The target is a DUF1579 domain-containing protein from Pseudomonadota, with this sequence: MKNFILMLVLTLSFPVLSQQQPVNVCRQDPHFKDWDFWIGNWDVYDNTSGKKAGTNLIIKTEDGCTIKEHWTNGIGGKGFSMNYYNPLSQKWRQIWVSGPGYLIDYQGGLNASGAMVLEGHIEYYGTGVKQPFRGTWSQYKNGDVRQFFEVKTKEGVWTVWFDGRYTRRSTP

Our starting design is an 81-residue minibinder: SKAKELLRRLADAKERGDYIAVADVRQEAVDNLDEKQRRLVLGLAGEYLGQFPSISSVPEEDLKEFMADPEVRDLIEQLMR

Co-folded model of the target and the binder:
């Protein structure tokens, strides 16, 4: 009888409180929320043509440490980016990958107007060329998002790669 | 013209399923074409790669202007198949 009482006490002596999760910095530091205006399920239109370019699902994951992008164009082609804030460098970084051929790797942060500005390079697998590349995400007053991509020519001129407007998807 | 050369290379790369060559055409379009021609070539390549910009970036009136050239029309139609 003493052994059954001892076993019962041992099973009840560790309260759930000993397993509390630590508070993570990605939820505490407000800079991890700098890009939250981009989070959503979006229809994306091209500002130059007015035509629909595709859909983009932007989700915050890893307990607030990462923003993931899932792009789908009008014919079902897909792209992905991983995005994070590094509190040591005080910069955001995006790595964009899609089908074979190139990647984009760039970093930056909010400018004075509250736009997210990243600069880096588009890197082509075949030629090994790296072209300077810049992305700017900004908010319209109604909560729509502008995504403005530029690439630098060999003559040193910034030219438009993509100019898009994000509108919240209408779900059936 | 340089735009036609890039369109022919793009069509050939697509026929071979050579995604790397398609992306290389995009790089050359950035460096060698004016804005309207660049938008067409980037758009056609992006459509195939499932990326942006795609053909949706080309205004309809510009597309009509390009298609007035029979060789360009044939290449665009080939690339959109």

The site lies mostly on the target's strands and is rich in aromatic side chains. The binder's second and third helices gather around target Trp161, while the loop after helix 3 reaches target Trp71, Trp96, Phe149 and Phe162, then passes target Ser49 and Lys51. All the structures we discuss are computer models, and the effects on binding are predicted from them, not measured.

## Round 1: V30A + S56D

The starting design is our template, the best design so far. Its Val30, in helix 2, sits against target Gln131, Val151, Thr153 and Trp161, and its loop residue Ser56 makes a backbone hydrogen bond to target Ser49.

The pair is predicted to destabilize the complex greatly, and no reliable bound structure emerges. Alanine may underfill valine's space, or aspartate may disturb the loop.

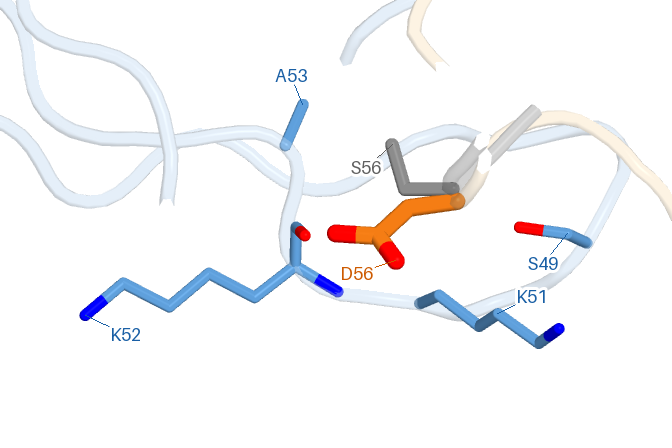
S56D laid onto the template's pose, with the old side chain gray, the new one orange, and target residues including Ser49 and Lys51 blue. Dashes in these pictures mark polar contacts in a single prediction; some don't hold up in repeat predictions, and the text doesn't count them.

## Round 2: A23V + S56Y

Now we enlarge binder Ala23, which rests on target Gly101 from helix 2, and put tyrosine in place of Ser56.

The modelled interaction gets much weaker. We have no trustworthy contacts to inspect, but either larger side chain could crowd a close approach.

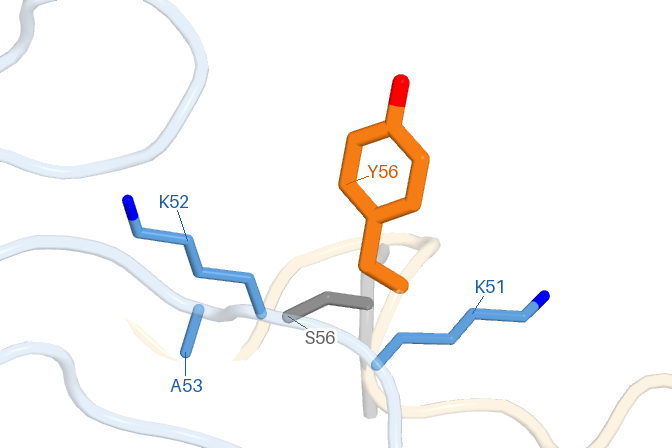
S56Y beside target Lys51, Lys52 and Ala53.

## Round 3: D31N

Binder Asp31, in helix 2, hydrogen-bonds to target Gln131 and the backbone of target Lys154. What happens if we keep its shape and remove its charge?

The predicted effect is about neutral, and the template stays. Asparagine makes both bonds, so the charge seems dispensable. Elsewhere, binder Arg26 loses its bond to target Tyr102, and binder Val30 leaves target Gln131.

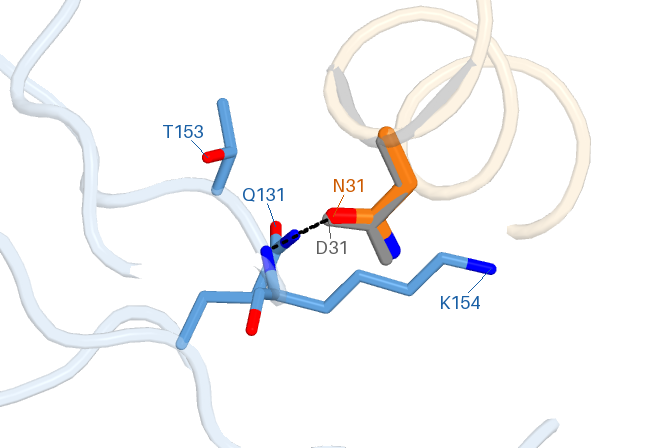
D31N with target Gln131, Thr153 and Lys154.

## Round 4: Y19H + S56Q

Tyr19, in the binder's second helix, lies against target Pro100. It becomes histidine, while the loop's Ser56 becomes glutamine.

The modelled interface deteriorates sharply, leaving the binder's placement uncertain. A smaller ring may cover the proline poorly, although we have also enlarged position 56 again.

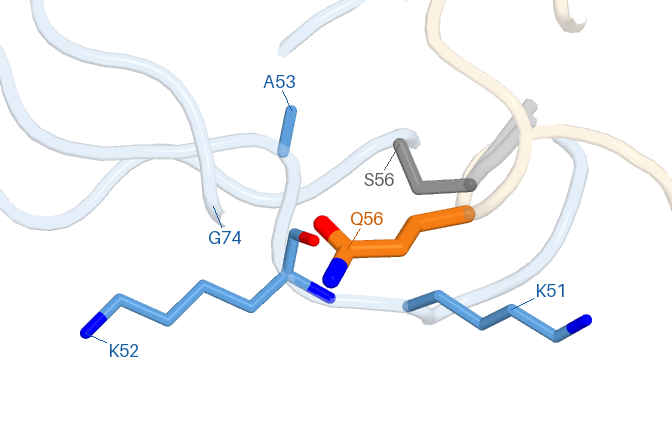
S56Q laid onto the template's pose, near target Lys51, Ala53 and Gly74.

## Round 5: V30Q

Here we change only binder Val30, whose target neighbours include Val151 and Trp161.

The predicted effect is strongly negative, with no convincing bound arrangement. This time one substitution is responsible, probably because a longer, polar side chain fits badly into a snug, largely nonpolar space.

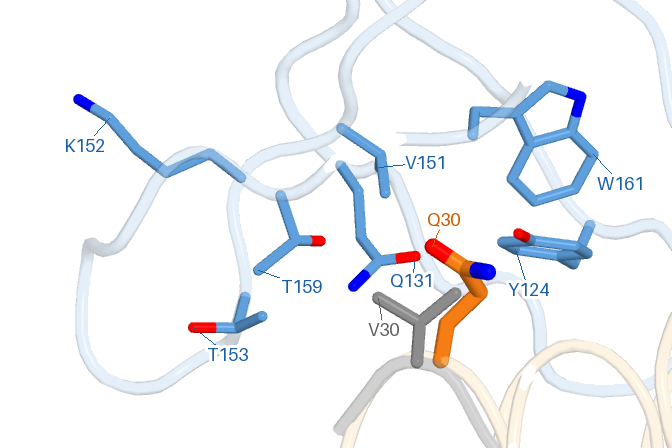
V30Q among target Gln131, Val151, Thr153 and Trp161.

## Round 6: Y19D + D31N

We replace the binder's ring on target Pro100 with aspartate, and repeat the asparagine substitution beside target Gln131.

Together they make the modelled interaction far weaker, and the binder cannot be placed reliably. Since D31N alone changes little, suspicion falls on Y19D, which trades a broad packing surface for a short, charged group.

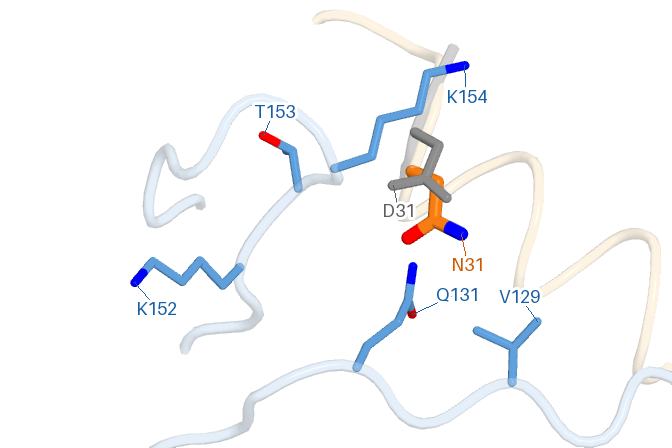
D31N laid onto the template's pose, beside target Gln131 and Lys154.

## Round 7: L42R + G50H

Binder Leu42, in helix 3, leans on target Trp161. Gly50, in the binder's loop, only grazes target Trp71, Asn73, Gly77 and Lys78.

These substitutions are predicted to destabilize the complex severely. Without a dependable structure, we can only suggest that arginine spoils a nonpolar contact, or that the loop needs glycine's small size and flexibility.

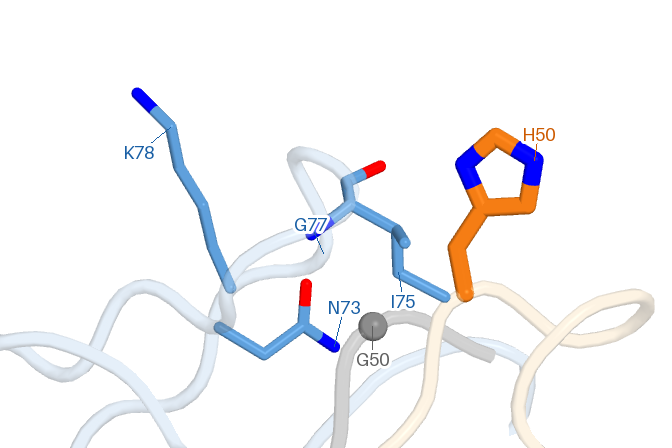
G50H near target Asn73, Ile75, Gly77 and Lys78.

## Round 8: D31L + S56D

Leucine replaces binder Asp31, the partner of target Gln131 and Lys154, and aspartate again replaces binder Ser56.

We get a large negative predicted effect and no credible pose. Leucine cannot make side-chain hydrogen bonds, but S56D also features in round 1, so either could be responsible.

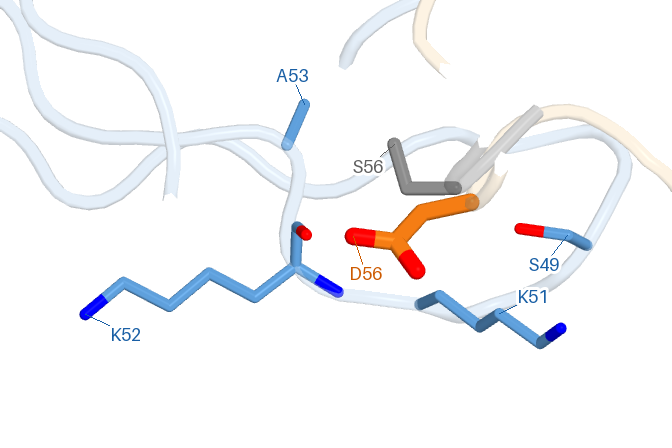
S56D laid onto the template's pose, with target Ser49, Lys51, Lys52 and Ala53.

## Round 9: Y19W + Q51Y

The binder's ring on target Pro100 grows to tryptophan. Its loop residue Gln51, which hydrogen-bonds to target Ser98 and Tyr102, becomes tyrosine.

The modelled interface deteriorates. Binder Trp19 still meets the proline, but Tyr51 lies against target Lys78, Gly79 and Ser98 without either hydrogen bond. Binder Arg26 and Val30 also lose contacts, so the cost may be spread across the site.

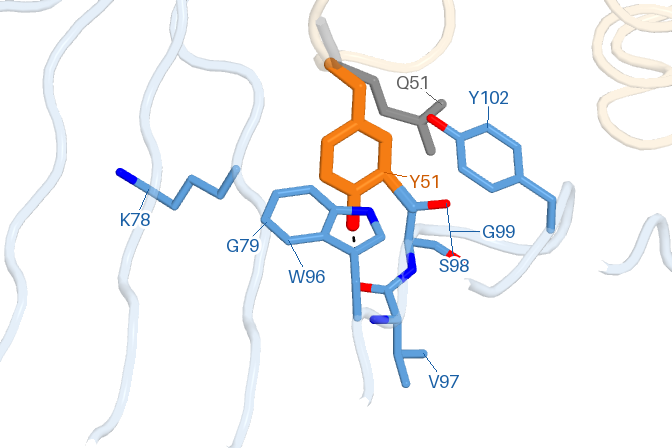
Q51Y with target Lys78, Gly79, Ser98 and Tyr102.

## Round 10: Q51L + P53W

Staying in the binder's loop, we swap that same glutamine for leucine, and Pro53, which touches target Trp161, for tryptophan.

The modelled interaction becomes much weaker, and its geometry is unresolved. Lost hydrogen bonds, added bulk and the loss of proline's rigidity are all plausible causes.

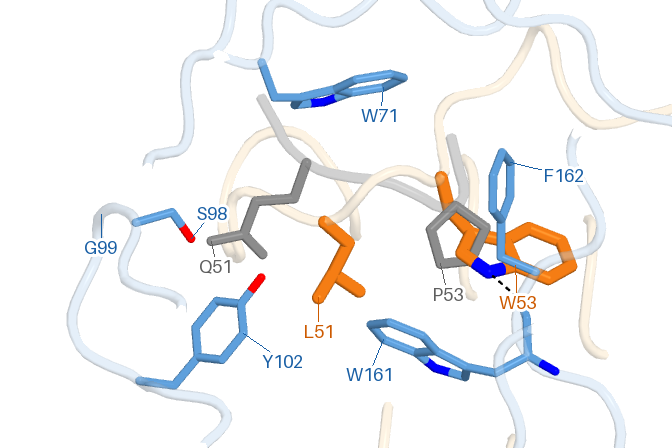
Q51L + P53W near target Trp71, Ser98, Tyr102 and Trp161.

## Round 11: R26M + F52H

Binder Arg26, in helix 2, bonds to target Tyr102 and touches target Trp161. From the binder's loop, Phe52 nestles among target Trp71, Trp96, Phe149 and Phe162.

The pair is predicted to stabilize the complex greatly, and this becomes the template. Met26 packs against both of arginine's partners. His52 keeps the aromatic contacts and adds hydrogen bonds to target Glu69 and Gln147, while new bonds also form elsewhere to target Trp71, Asn73 and Thr127. Methionine may suit its aromatic neighbours, and histidine the pocket's polar groups, but we cannot divide the credit.

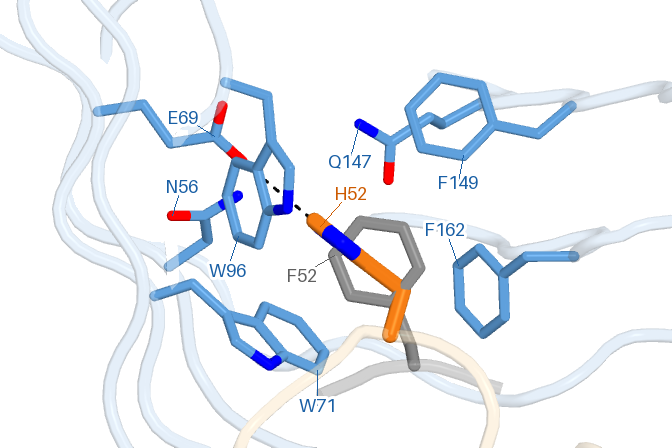
F52H among target Glu69, Trp71, Trp96, Gln147, Phe149 and Phe162.

## Round 12: Q27P + S56A

In helix 2, binder Gln27 contacts target Tyr124 and Val129. Binder Ser56, besides bonding to target Ser49, now touches target Lys51.

The modelled interface improves, so we carry both substitutions forward. Pro27 adds contact with target Gln131, binder Met26 reaches target Tyr124, and Ala56 keeps the backbone bond, though bonds to target Trp96 and Thr127 disappear. Proline usually disrupts helices, but here it may subtly adjust the packing. Alternatively, alanine may suit the loop better.

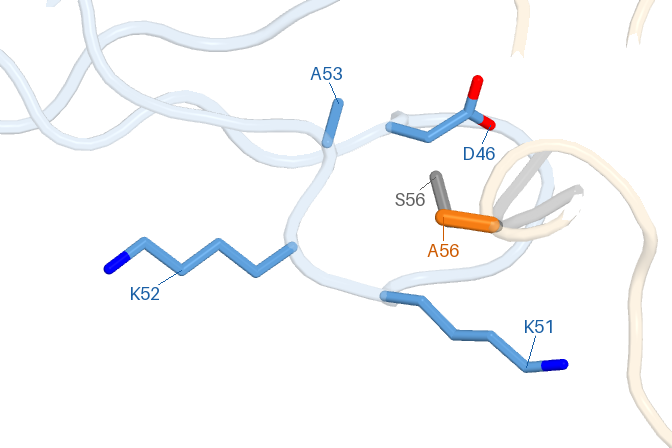
S56A beside target Asp46, Lys51, Lys52 and Ala53.

## Round 13: D31W + V58W

Tryptophans replace binder Asp31, still bonded to target Gln131 and Lys154, and binder Val58, a loop residue whose backbone bonds to target Lys51.

The predicted effect is heavily negative, and we keep the template. Trp31 packs against target Gln131, Thr153 and Lys154, while Trp58 merely brushes target Ser49. All three hydrogen bonds vanish, as do others to target Trp71 and Ser98, and the added bulk apparently cannot compensate.

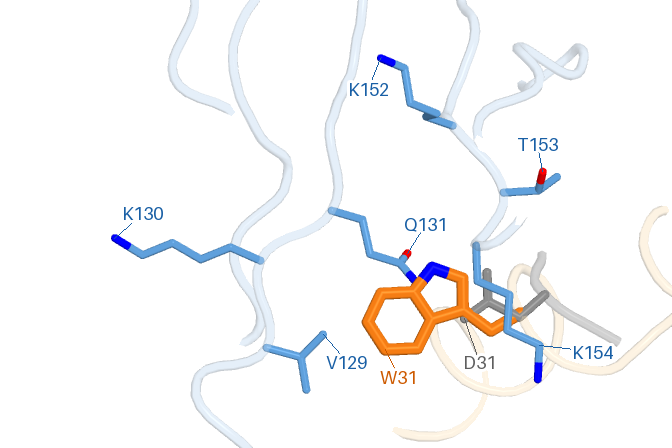
D31W with target Gln131, Thr153 and Lys154.

## Round 14: P27R + H52F

Binder Pro27, lying against target Tyr124, Val129 and Gln131, becomes arginine. Binder His52, bonded in this template to target Gln147, returns to phenylalanine.

The modelled interaction is essentially unchanged, so the template stands. Arg27 retains target Tyr124 and Val129, and Phe52 fills the pocket without the hydrogen bond. Neither proline nor histidine therefore seems essential, although opposing effects could be cancelling.

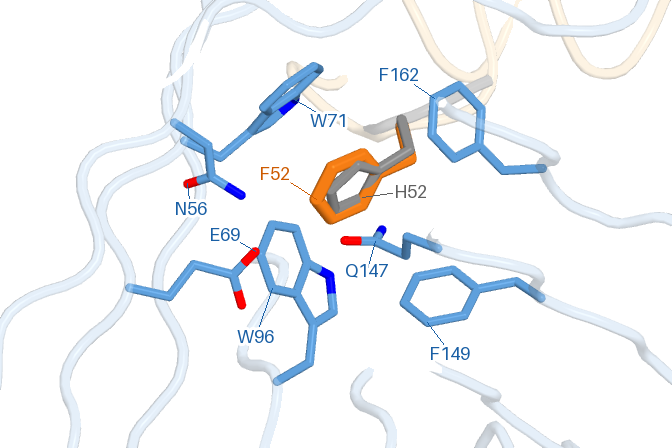
H52F among target Glu69, Trp71, Trp96, Gln147, Phe149 and Phe162.

## Round 15: Q51S

Binder Gln51 currently rests on target Trp96 and Tyr102, hydrogen-bonding to the latter and, through its backbone, to target Trp71. We shorten it to serine.

The modelled interaction gets stronger, and we keep the substitution. Ser51 preserves both bonds while giving up the packing, so its contacts alone do not explain the gain. Perhaps a short polar side chain makes the same bonds with less strain.

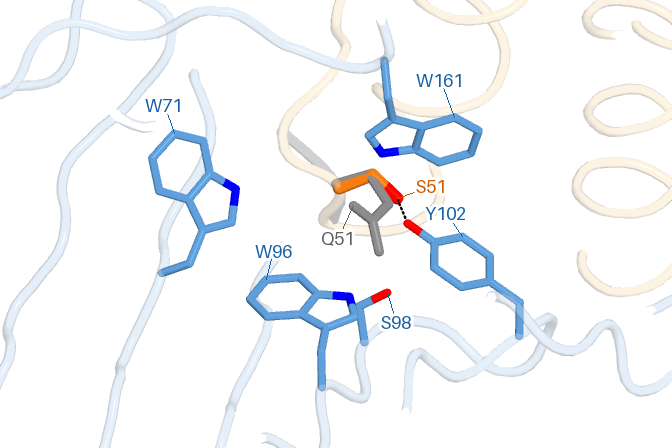
Q51S with target Trp71, Trp96, Ser98 and Tyr102.

## What the target asks of a binder

The best design carries R26M + Q27P + Q51S + F52H + S56A. Its interface is modelled with confidence and is predicted to be far better than the starting one.

Here is its sequence: SKAKELLRRLADAKERGDYIAVADVMPEAVDNLDEKQRRLVLGLAGEYLGSHPSIASVPEEDLKEFMADPEVRDLIEQLMR

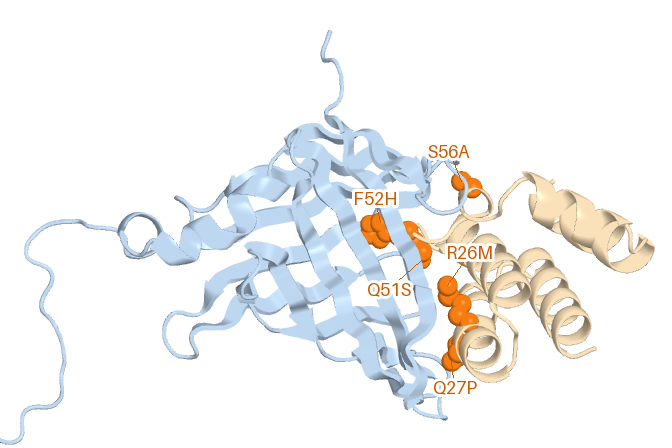
The whole final complex, with the target pale blue, the binder pale orange, and side chains that differ from the start as orange spheres.

Along the binder's helices, the predictions favor a large aromatic ring at 19 against target Pro100, a compact nonpolar valine at 30, and aspartate or asparagine at 31 to bond with target Gln131 and Lys154. Binder Met26 and Leu42 add nonpolar cover for target Trp161, though neither is tested alone.

In the binder's loop, they favor a short polar residue at 51 and a ring, histidine or phenylalanine, at 52 in the target's aromatic pocket. Small residues look safest at 56, where the backbone makes the hydrogen bond.

They argue against a long polar side chain at 30 and, probably, aspartate at 19. More tentatively, because the evidence comes from paired substitutions, they also discourage giving up the hydrogen bonds at 31, placing a charge at 42, or adding bulk at 23, 50, 53, 56 and 58.